Client: The target is a bacterial acetylglutamate kinase, possibly just one domain of it. The site is a mostly helical surface with adjoining loops, and the binder is a nanobody.

Target sequence: MHAPAPIRRLVEKALHIRRLTPEIENEINYELTRLGYISDVDYEALELLMSEMDAGRIKLVPNL

Starting nanobody: EVQLLESGGGEVQPGGSLRLSCAASGFTFRISYMSWYRQAPGKQREWVSVISMFGYASYAESVKGRFTISRDNAKNTLYLQMSSLRAEDTAVYYCAKEYPPITTGREEDVDYWGQGTLVTVKP

Modelled complex:
Amino acid sequence: MHAPAPIRRLVEKALHIRRLTPEIENEINYELTRLGYISDVDYEALELLMSEMDAGRIKLVPNL
Amino acid sequence: EVQLLESGGGEVQPGGSLRLSCAASGFTFRISYMSWYRQAPGKQREWVSVISMFGYASYAESVKGRFTISRDNAKNTLYLQMSSLRAEDTAVYYCAKEYPPITTGREEDVDYWGQGTLVTVKP
Repeated sequence: MHAPAPIRRLVEKALHIRRLTPEIENEINYELTRLGYISDVDYEALELLMSEMDAGRIKLVPNL
Repeated sequence: EVQLLESGGGEVQPGGSLRLSCAASGFTFRISYMSWYRQAPGKQREWVSVISMFGYASYAESVKGRFTISRDNAKNTLYLQMSSLRAEDTAVYYCAKEYPPITTGREEDVDYWGQGTLVTVKP
């Protein structure tokens, strides 16, 4: 039985609020560092997030 | 095959500026964490800066406020804008691809290294 991947949940959160925040980025970084690899599911989720950011539908919140 | 090709090094006067470039190929650049390291003569290689796939950047304290890391995902290119250069900035500068994303680069986390570009700040 597989639990949902934390990366997928973090991406879904960013998609929902239409923002990538420093807090979400830190959690993604922590999880990727803990795992040591990017699964196919997580890769697809990150690609979706990046595509939405490229299209301007998700905004990057500055880390000031 | 992964390739990281640095350019933009050279000689410069104290207080001067240089922009380093790193052309990347052989991997998905936009889903990567990229960093700059440097090695001064007779010293260990040290981390300078890292930029996340999302564009968030971190810097070693010695360069904060003087150096700016950036990336152009459309061109698969990493940059380091260096200003207010000092003699202690003289080093070979290396582009690096890291896998585990971190806010401070660690050499053990580097997947691939470039060959380096020399920056000399004249006395």

Consultant: Every effect on binding I describe rests on a computed assessment of a modelled structure, with nothing measured by experiment. Numbering runs sequentially along each chain, without an antibody scheme. Each candidate is compared with the parent sequence, meaning the best design so far.

Client: In CDR3, P101 rests against target L32, and its backbone hydrogen-bonds to T33. How would P101N change the binder's engagement with the target?

Consultant: It leaves predicted engagement about unchanged, so the parent sequence stays. The asparagine's backbone bonds to target N29 instead, which may offset the lost contacts.

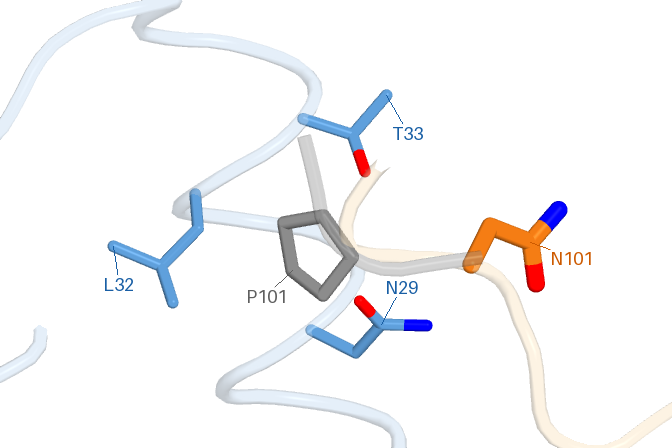
P101N beside target N29, L32 and T33, with the old side chain gray, the new one orange and target residues blue. Here and below, any dashes link polar atoms that lie close in one sampled model; the text counts only contacts that most of the models share.

Client: Binder Y33 touches and hydrogen-bonds to target N29, while binder Y99 lies along target G36, Y37 and I38, bonding to that loop's backbone. Evaluate Y33W+Y99E: better binder, worse binder, or equivalent?

Consultant: Roughly equivalent in the prediction, and not carried forward. The pose is uncertain, so I would hesitate to call either tyrosine dispensable.

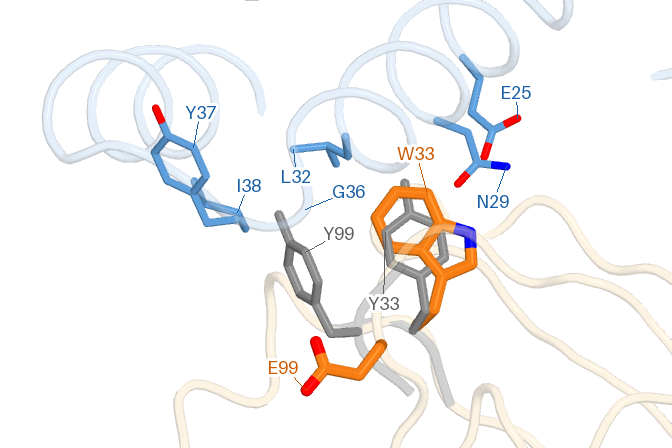
Y33W+Y99E with target N29, G36, Y37 and I38.

Client: Binder R30 forms salt bridges with target E47 and D54, touches M50 and hydrogen-bonds to S51. How does R30Y+Y33F, which also alters the partner of target N29, look for binding?

Consultant: Poor; predicted binding deteriorates, and no reliable pose emerges. Losing the arginine's charge or the tyrosine's hydroxyl could each cost polar contacts.

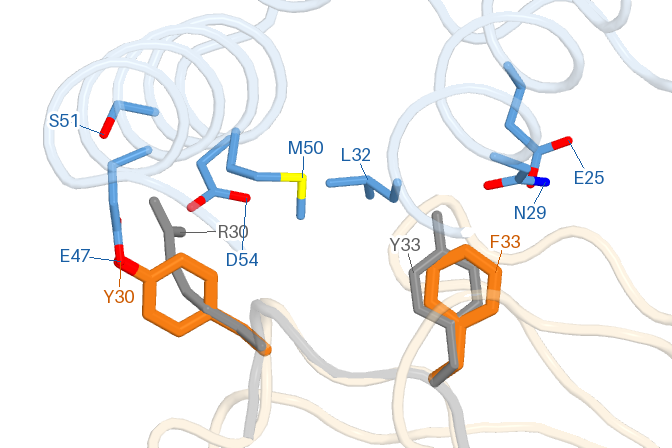
R30Y+Y33F laid onto the parent's pose, near target N29, E47, M50, S51 and D54.

Client: Binder T28 hydrogen-bonds to target Y43, and binder F54 sits among target L20, E25, I28, L49 and M50. How would T28M+F54W change engagement?

Consultant: It is expected to weaken engagement, though the geometry is unresolved. Methionine lacks threonine's hydroxyl, and tryptophan may be too large for that mostly hydrophobic pocket. Either could be responsible.

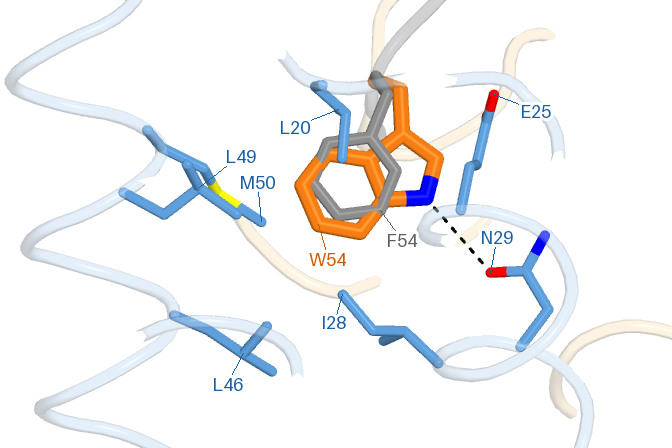
F54W among target L20, E25, I28, L49 and M50.

Client: Binder I31 touches target Y43, L46 and E47. Binder Y56 bonds to the backbone of target L20 and V61 and lies against T21, P22, E25, L60 and N63. Is I31W+Y56S better, worse or equivalent?

Consultant: A better binder, as modelled, and it becomes the parent sequence. W31 keeps the isoleucine's contacts and adds target I38 and M50, while S56 hydrogen-bonds to target E25. Binder R30 loses its bridge to target E47, and binder P100 leaves target T33. Wider hydrophobic coverage or the new hydrogen bond may outweigh those losses.

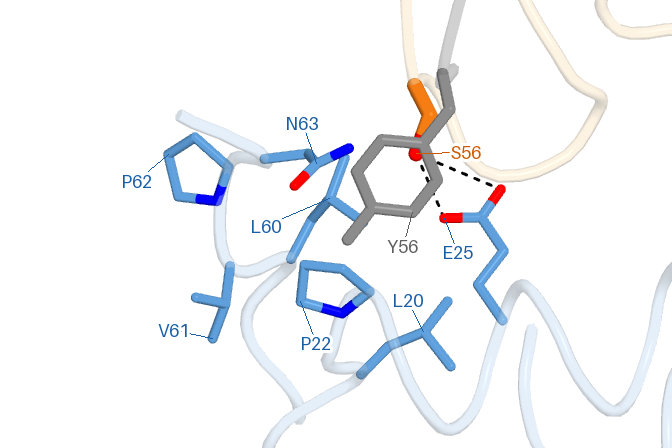
Y56S near target L20, P22, E25, L60, V61 and N63.

Client: Binder W31 now spans that patch, and P101 rests on target L32 and T33. How does W31V+P101E look for binding?

Consultant: Very poor; predicted binding falls sharply. Without a dependable pose, I can only suggest that valine covers too little, or that glutamate puts a charge too near target L32.

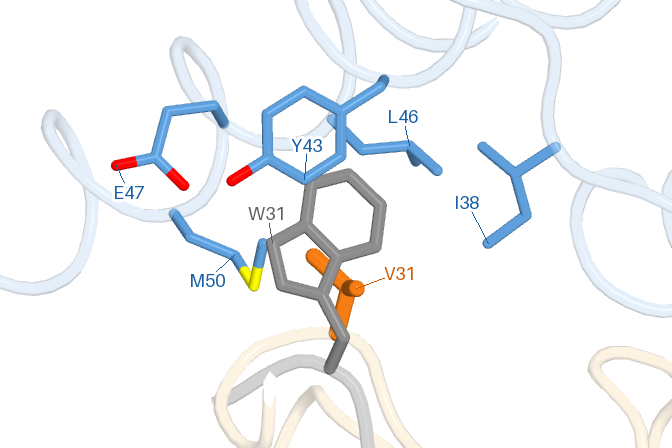
The W31V part of the pair, with target I38, Y43, L46, E47 and M50.

Client: How would W31V alone, at the same patch, change engagement?

Consultant: It weakens modelled engagement. Valine reaches only target Y43, probably being too short for the rest. Binder T28 gains packing against Y43 and binder R30 regains target E47, without making up the difference. The drop is smaller than the pair's, suggesting that P101E does harm of its own.

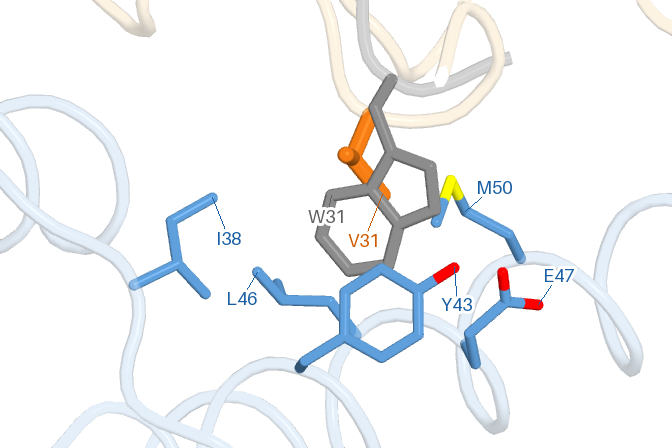
W31V facing target I38, Y43, L46, E47 and M50.

Client: Take the same two binder residues, W31 on the patch around target L46 and P101 on target L32 and T33. Evaluate W31N+P101K.

Consultant: A far worse binder by prediction, with no trustworthy pose. Both replacements put polar groups where nonpolar rings make contact, and shedding their water may be costly.

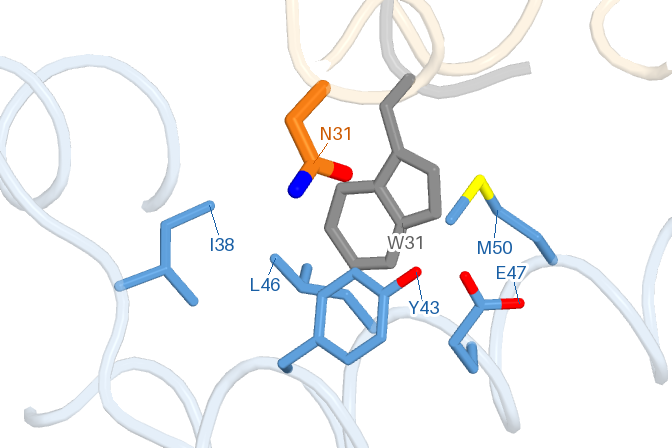
W31N facing target I38, Y43, L46, E47 and M50.

Client: In this parent sequence, binder F54 contacts target L20, E25, I28, L49, M50 and M53. How does F54Y look?

Consultant: Very poor; computed binding deteriorates greatly, and the placement is uncertain. Tyrosine adds only a hydroxyl, so the pocket may lack either room or a hydrogen-bonding partner for it.

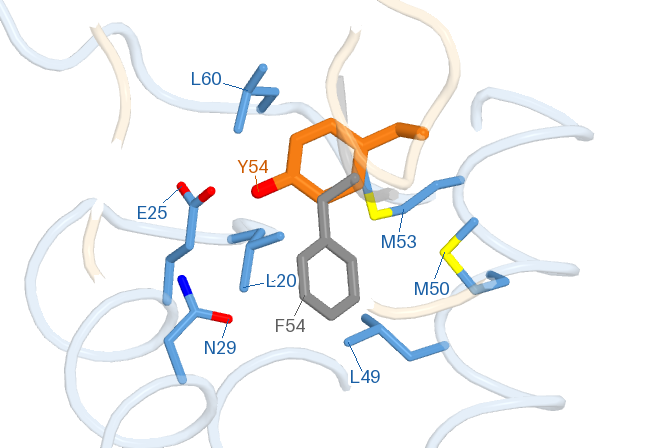
F54Y among target L20, E25, L49, M50 and M53.

Client: How would F54S, in that same pocket, change engagement?

Consultant: It greatly weakens predicted engagement. The new contacts cannot be assigned, but a small polar serine would presumably leave the hydrophobic pocket unfilled.

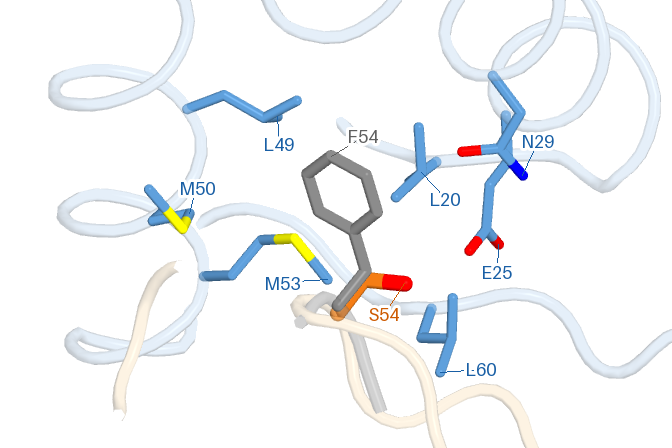
F54S laid onto the parent's pose, with target L20, E25, L49, M50 and M53.

Client: Back to binder P101, against target L32 and T33. Evaluate P101G.

Consultant: A far better binder in the prediction, and the new parent sequence. Glycine only grazes target N29, L32 and T33, but binder M53 now meets target L46, and binder T103 meets target N29. Removing the rigid proline ring plausibly lets the surrounding loops settle more favorably.

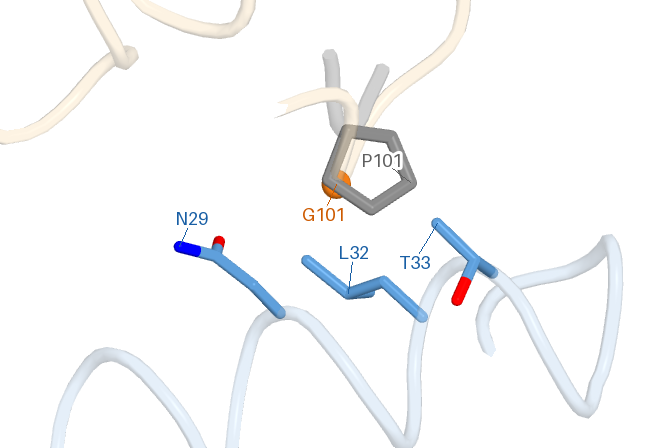
P101G beside target N29, L32 and T33.

Client: Binder R30 currently touches target M50 and pairs with D54. How does R30H look for binding?

Consultant: Poor; expected binding declines. Histidine keeps the M50 contact but loses the salt bridge, probably because it is shorter and mostly uncharged.

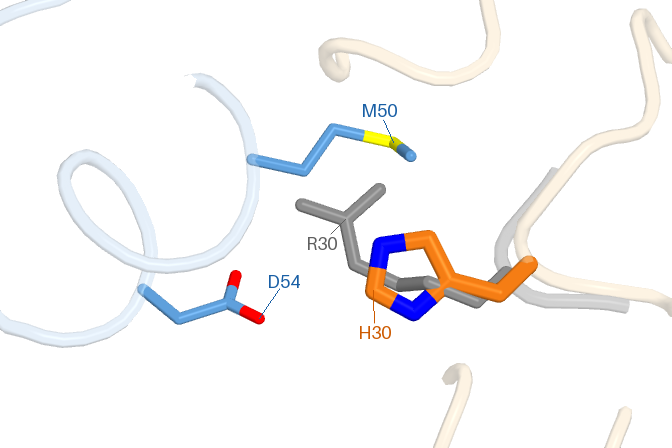
R30H with target M50 and D54.

Client: Binder G101 skims target N29, L32 and T33, and binder T103 leans on N29. How would G101Q+T103Q change engagement?

Consultant: It weakens modelled engagement severely. Q101 only brushes target L32 and I38, while Q103 hydrogen-bonds to target N29. Binder S56 gains target L60, but binder M53 loses target L46. The longer side chains may disturb the fit that glycine allows, though their effects cannot be separated.

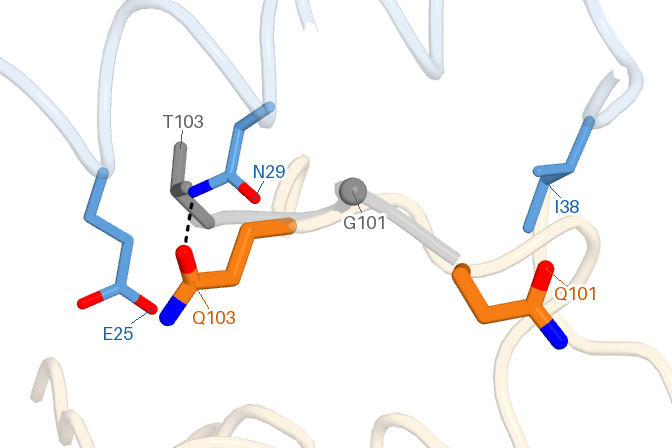
G101Q+T103Q near target E25, N29 and I38, with the parent laid onto the new pose.

Client: The pocket around binder F54 now also includes target L46. Is F54Q better, worse or equivalent?

Consultant: Far worse, as computed, and without a settled pose. Glutamine offers more length than serine, but its polar amide is probably a poor substitute for a flat hydrophobic ring.

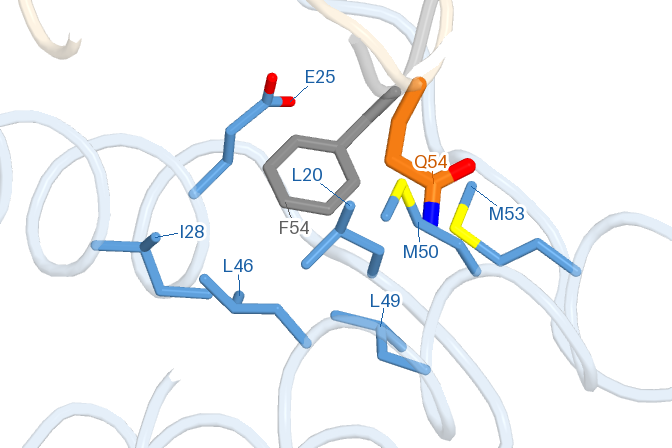
F54Q laid onto the parent's pose, among target L20, I28, L46, L49, M50 and M53.

Client: Binder W31 still covers target I38, Y43, L46, E47 and M50, and binder S52 hydrogen-bonds to target E25. How does W31P+S52R look?

Consultant: Very poor; predicted binding drops steeply. Proline retains only target Y43, and arginine scarcely contacts target E25 and N29. Binder P100 gains target I38, but binder F54 and T103 lose target E25 and N29, respectively. Lost coverage may be to blame, or arginine may be too bulky to pair with E25 from here.

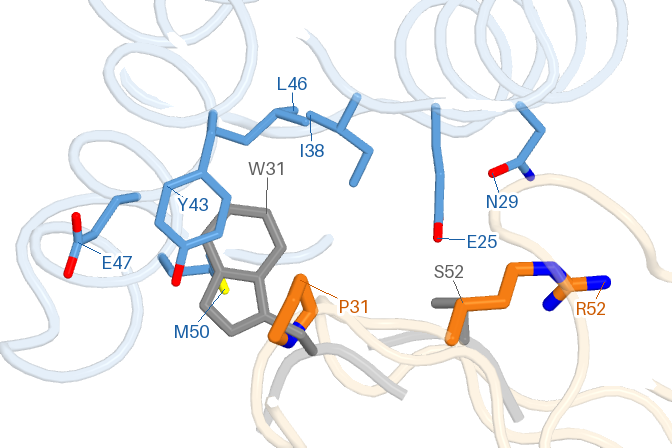
W31P+S52R with target E25, N29, I38, Y43, L46, E47 and M50.

Client: With binder W31 on that patch and S56 bonded to target E25, how would W31D+S56Y change engagement?

Consultant: It is predicted to weaken engagement greatly, leaving the pose in doubt. Aspartate would bring a negative charge to hydrophobic residues and target E47, while restoring tyrosine may sacrifice the bond to E25.

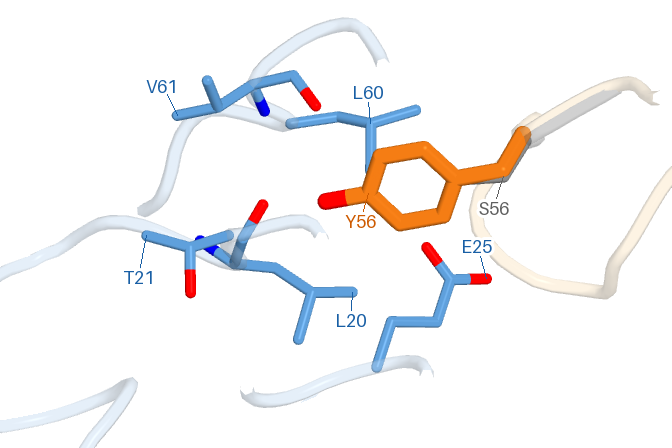
S56Y laid onto the parent's pose, near target L20, T21, E25, L60 and V61.

Client: Starting from those same contacts, evaluate W31L+S56T.

Consultant: A better binder by prediction, so this becomes the parent sequence. L31 touches target Y43, L46 and E47, and T56 keeps the bond to target E25. Binder R30 recovers its bridge to target E47, and binder P100 gains target Y37 and I38. Binder R30, F54 and T103 lose target M50, L46 and N29, respectively. Leucine may cover enough of the patch while leaving room for the salt bridge, but threonine could also contribute.

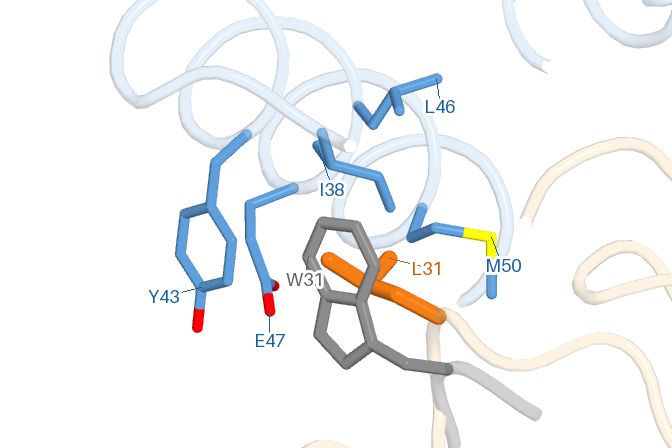
W31L facing target I38, Y43, L46, E47 and M50.

Client: Binder T56 hydrogen-bonds to target E25. How does T56M look for binding?

Consultant: Very poor; modelled binding deteriorates sharply. Methionine lies against target E25 and N63 without that hydrogen bond, likely covering the carboxylate while giving it no polar partner.

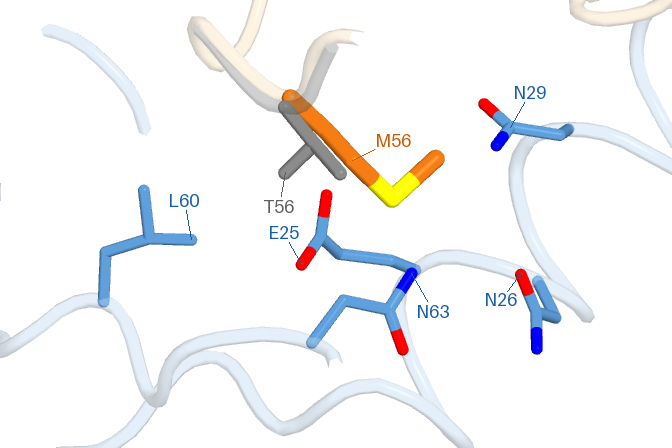
T56M near target E25, N26, N29, L60 and N63.

Client: Binder R30 bridges to target E47 and D54, and the backbone of binder G101 bonds to target T33. How would R30H+G101V change engagement?

Consultant: It greatly weakens computed engagement, with no convincing pose. R30H alone is unfavorable in an earlier parent, and branched valine may additionally crowd or restrict CDR3.

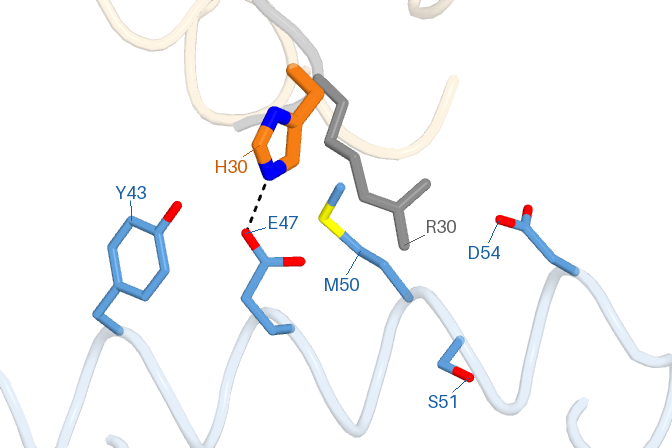
R30H near target Y43, E47, M50, S51 and D54.

Client: Which design comes out best overall?

Consultant: The one carrying I31L+Y56T+P101G relative to the start. It is predicted to bind far better than the starting nanobody, and its interface is modelled with confidence.

Final sequence: EVQLLESGGGEVQPGGSLRLSCAASGFTFRLSYMSWYRQAPGKQREWVSVISMFGTASYAESVKGRFTISRDNAKNTLYLQMSSLRAEDTAVYYCAKEYPGITTGREEDVDYWGQGTLVTVKP

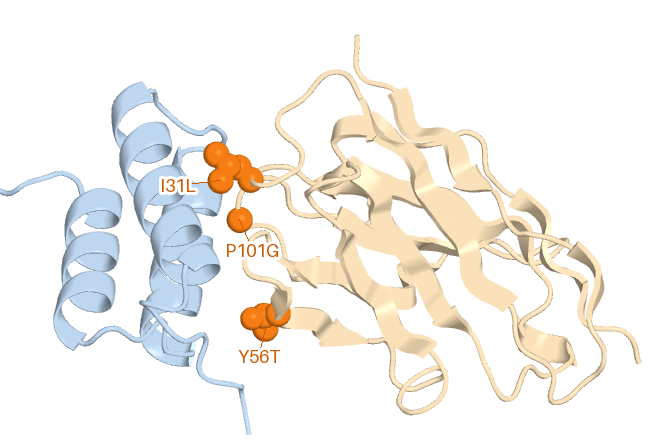
The whole final complex, with the target pale blue, the binder pale orange and side chains that differ from the start as orange spheres.

Client: What does this target want from a binder?

Consultant: The predictions favor a hydrophobic center flanked by polar contacts. At the center, binder F54 fills the pocket lined by target L20, I28, L49, M50 and M53. Binder position 31 suits a hydrophobic side chain long enough to reach target L46 as well as Y43, such as leucine or tryptophan.

Around these, they favor arginine at binder 30 for target E47 and D54, and small hydroxyl-bearing residues at binder 52 and 56 for target E25. In CDR3, glycine is preferred at 101, with binder P100 against the target loop from G36 to I38. Binder Y33 contacts target N29 and L32, though no candidate isolates its value.

The predictions argue against tyrosine, serine or glutamine at binder 54, valine at 31, histidine at 30 and methionine at 56. Polar residues or proline at 31, arginine at 52, tryptophan at 54, and long or branched side chains at 101 also look risky, although that evidence comes only from paired replacements.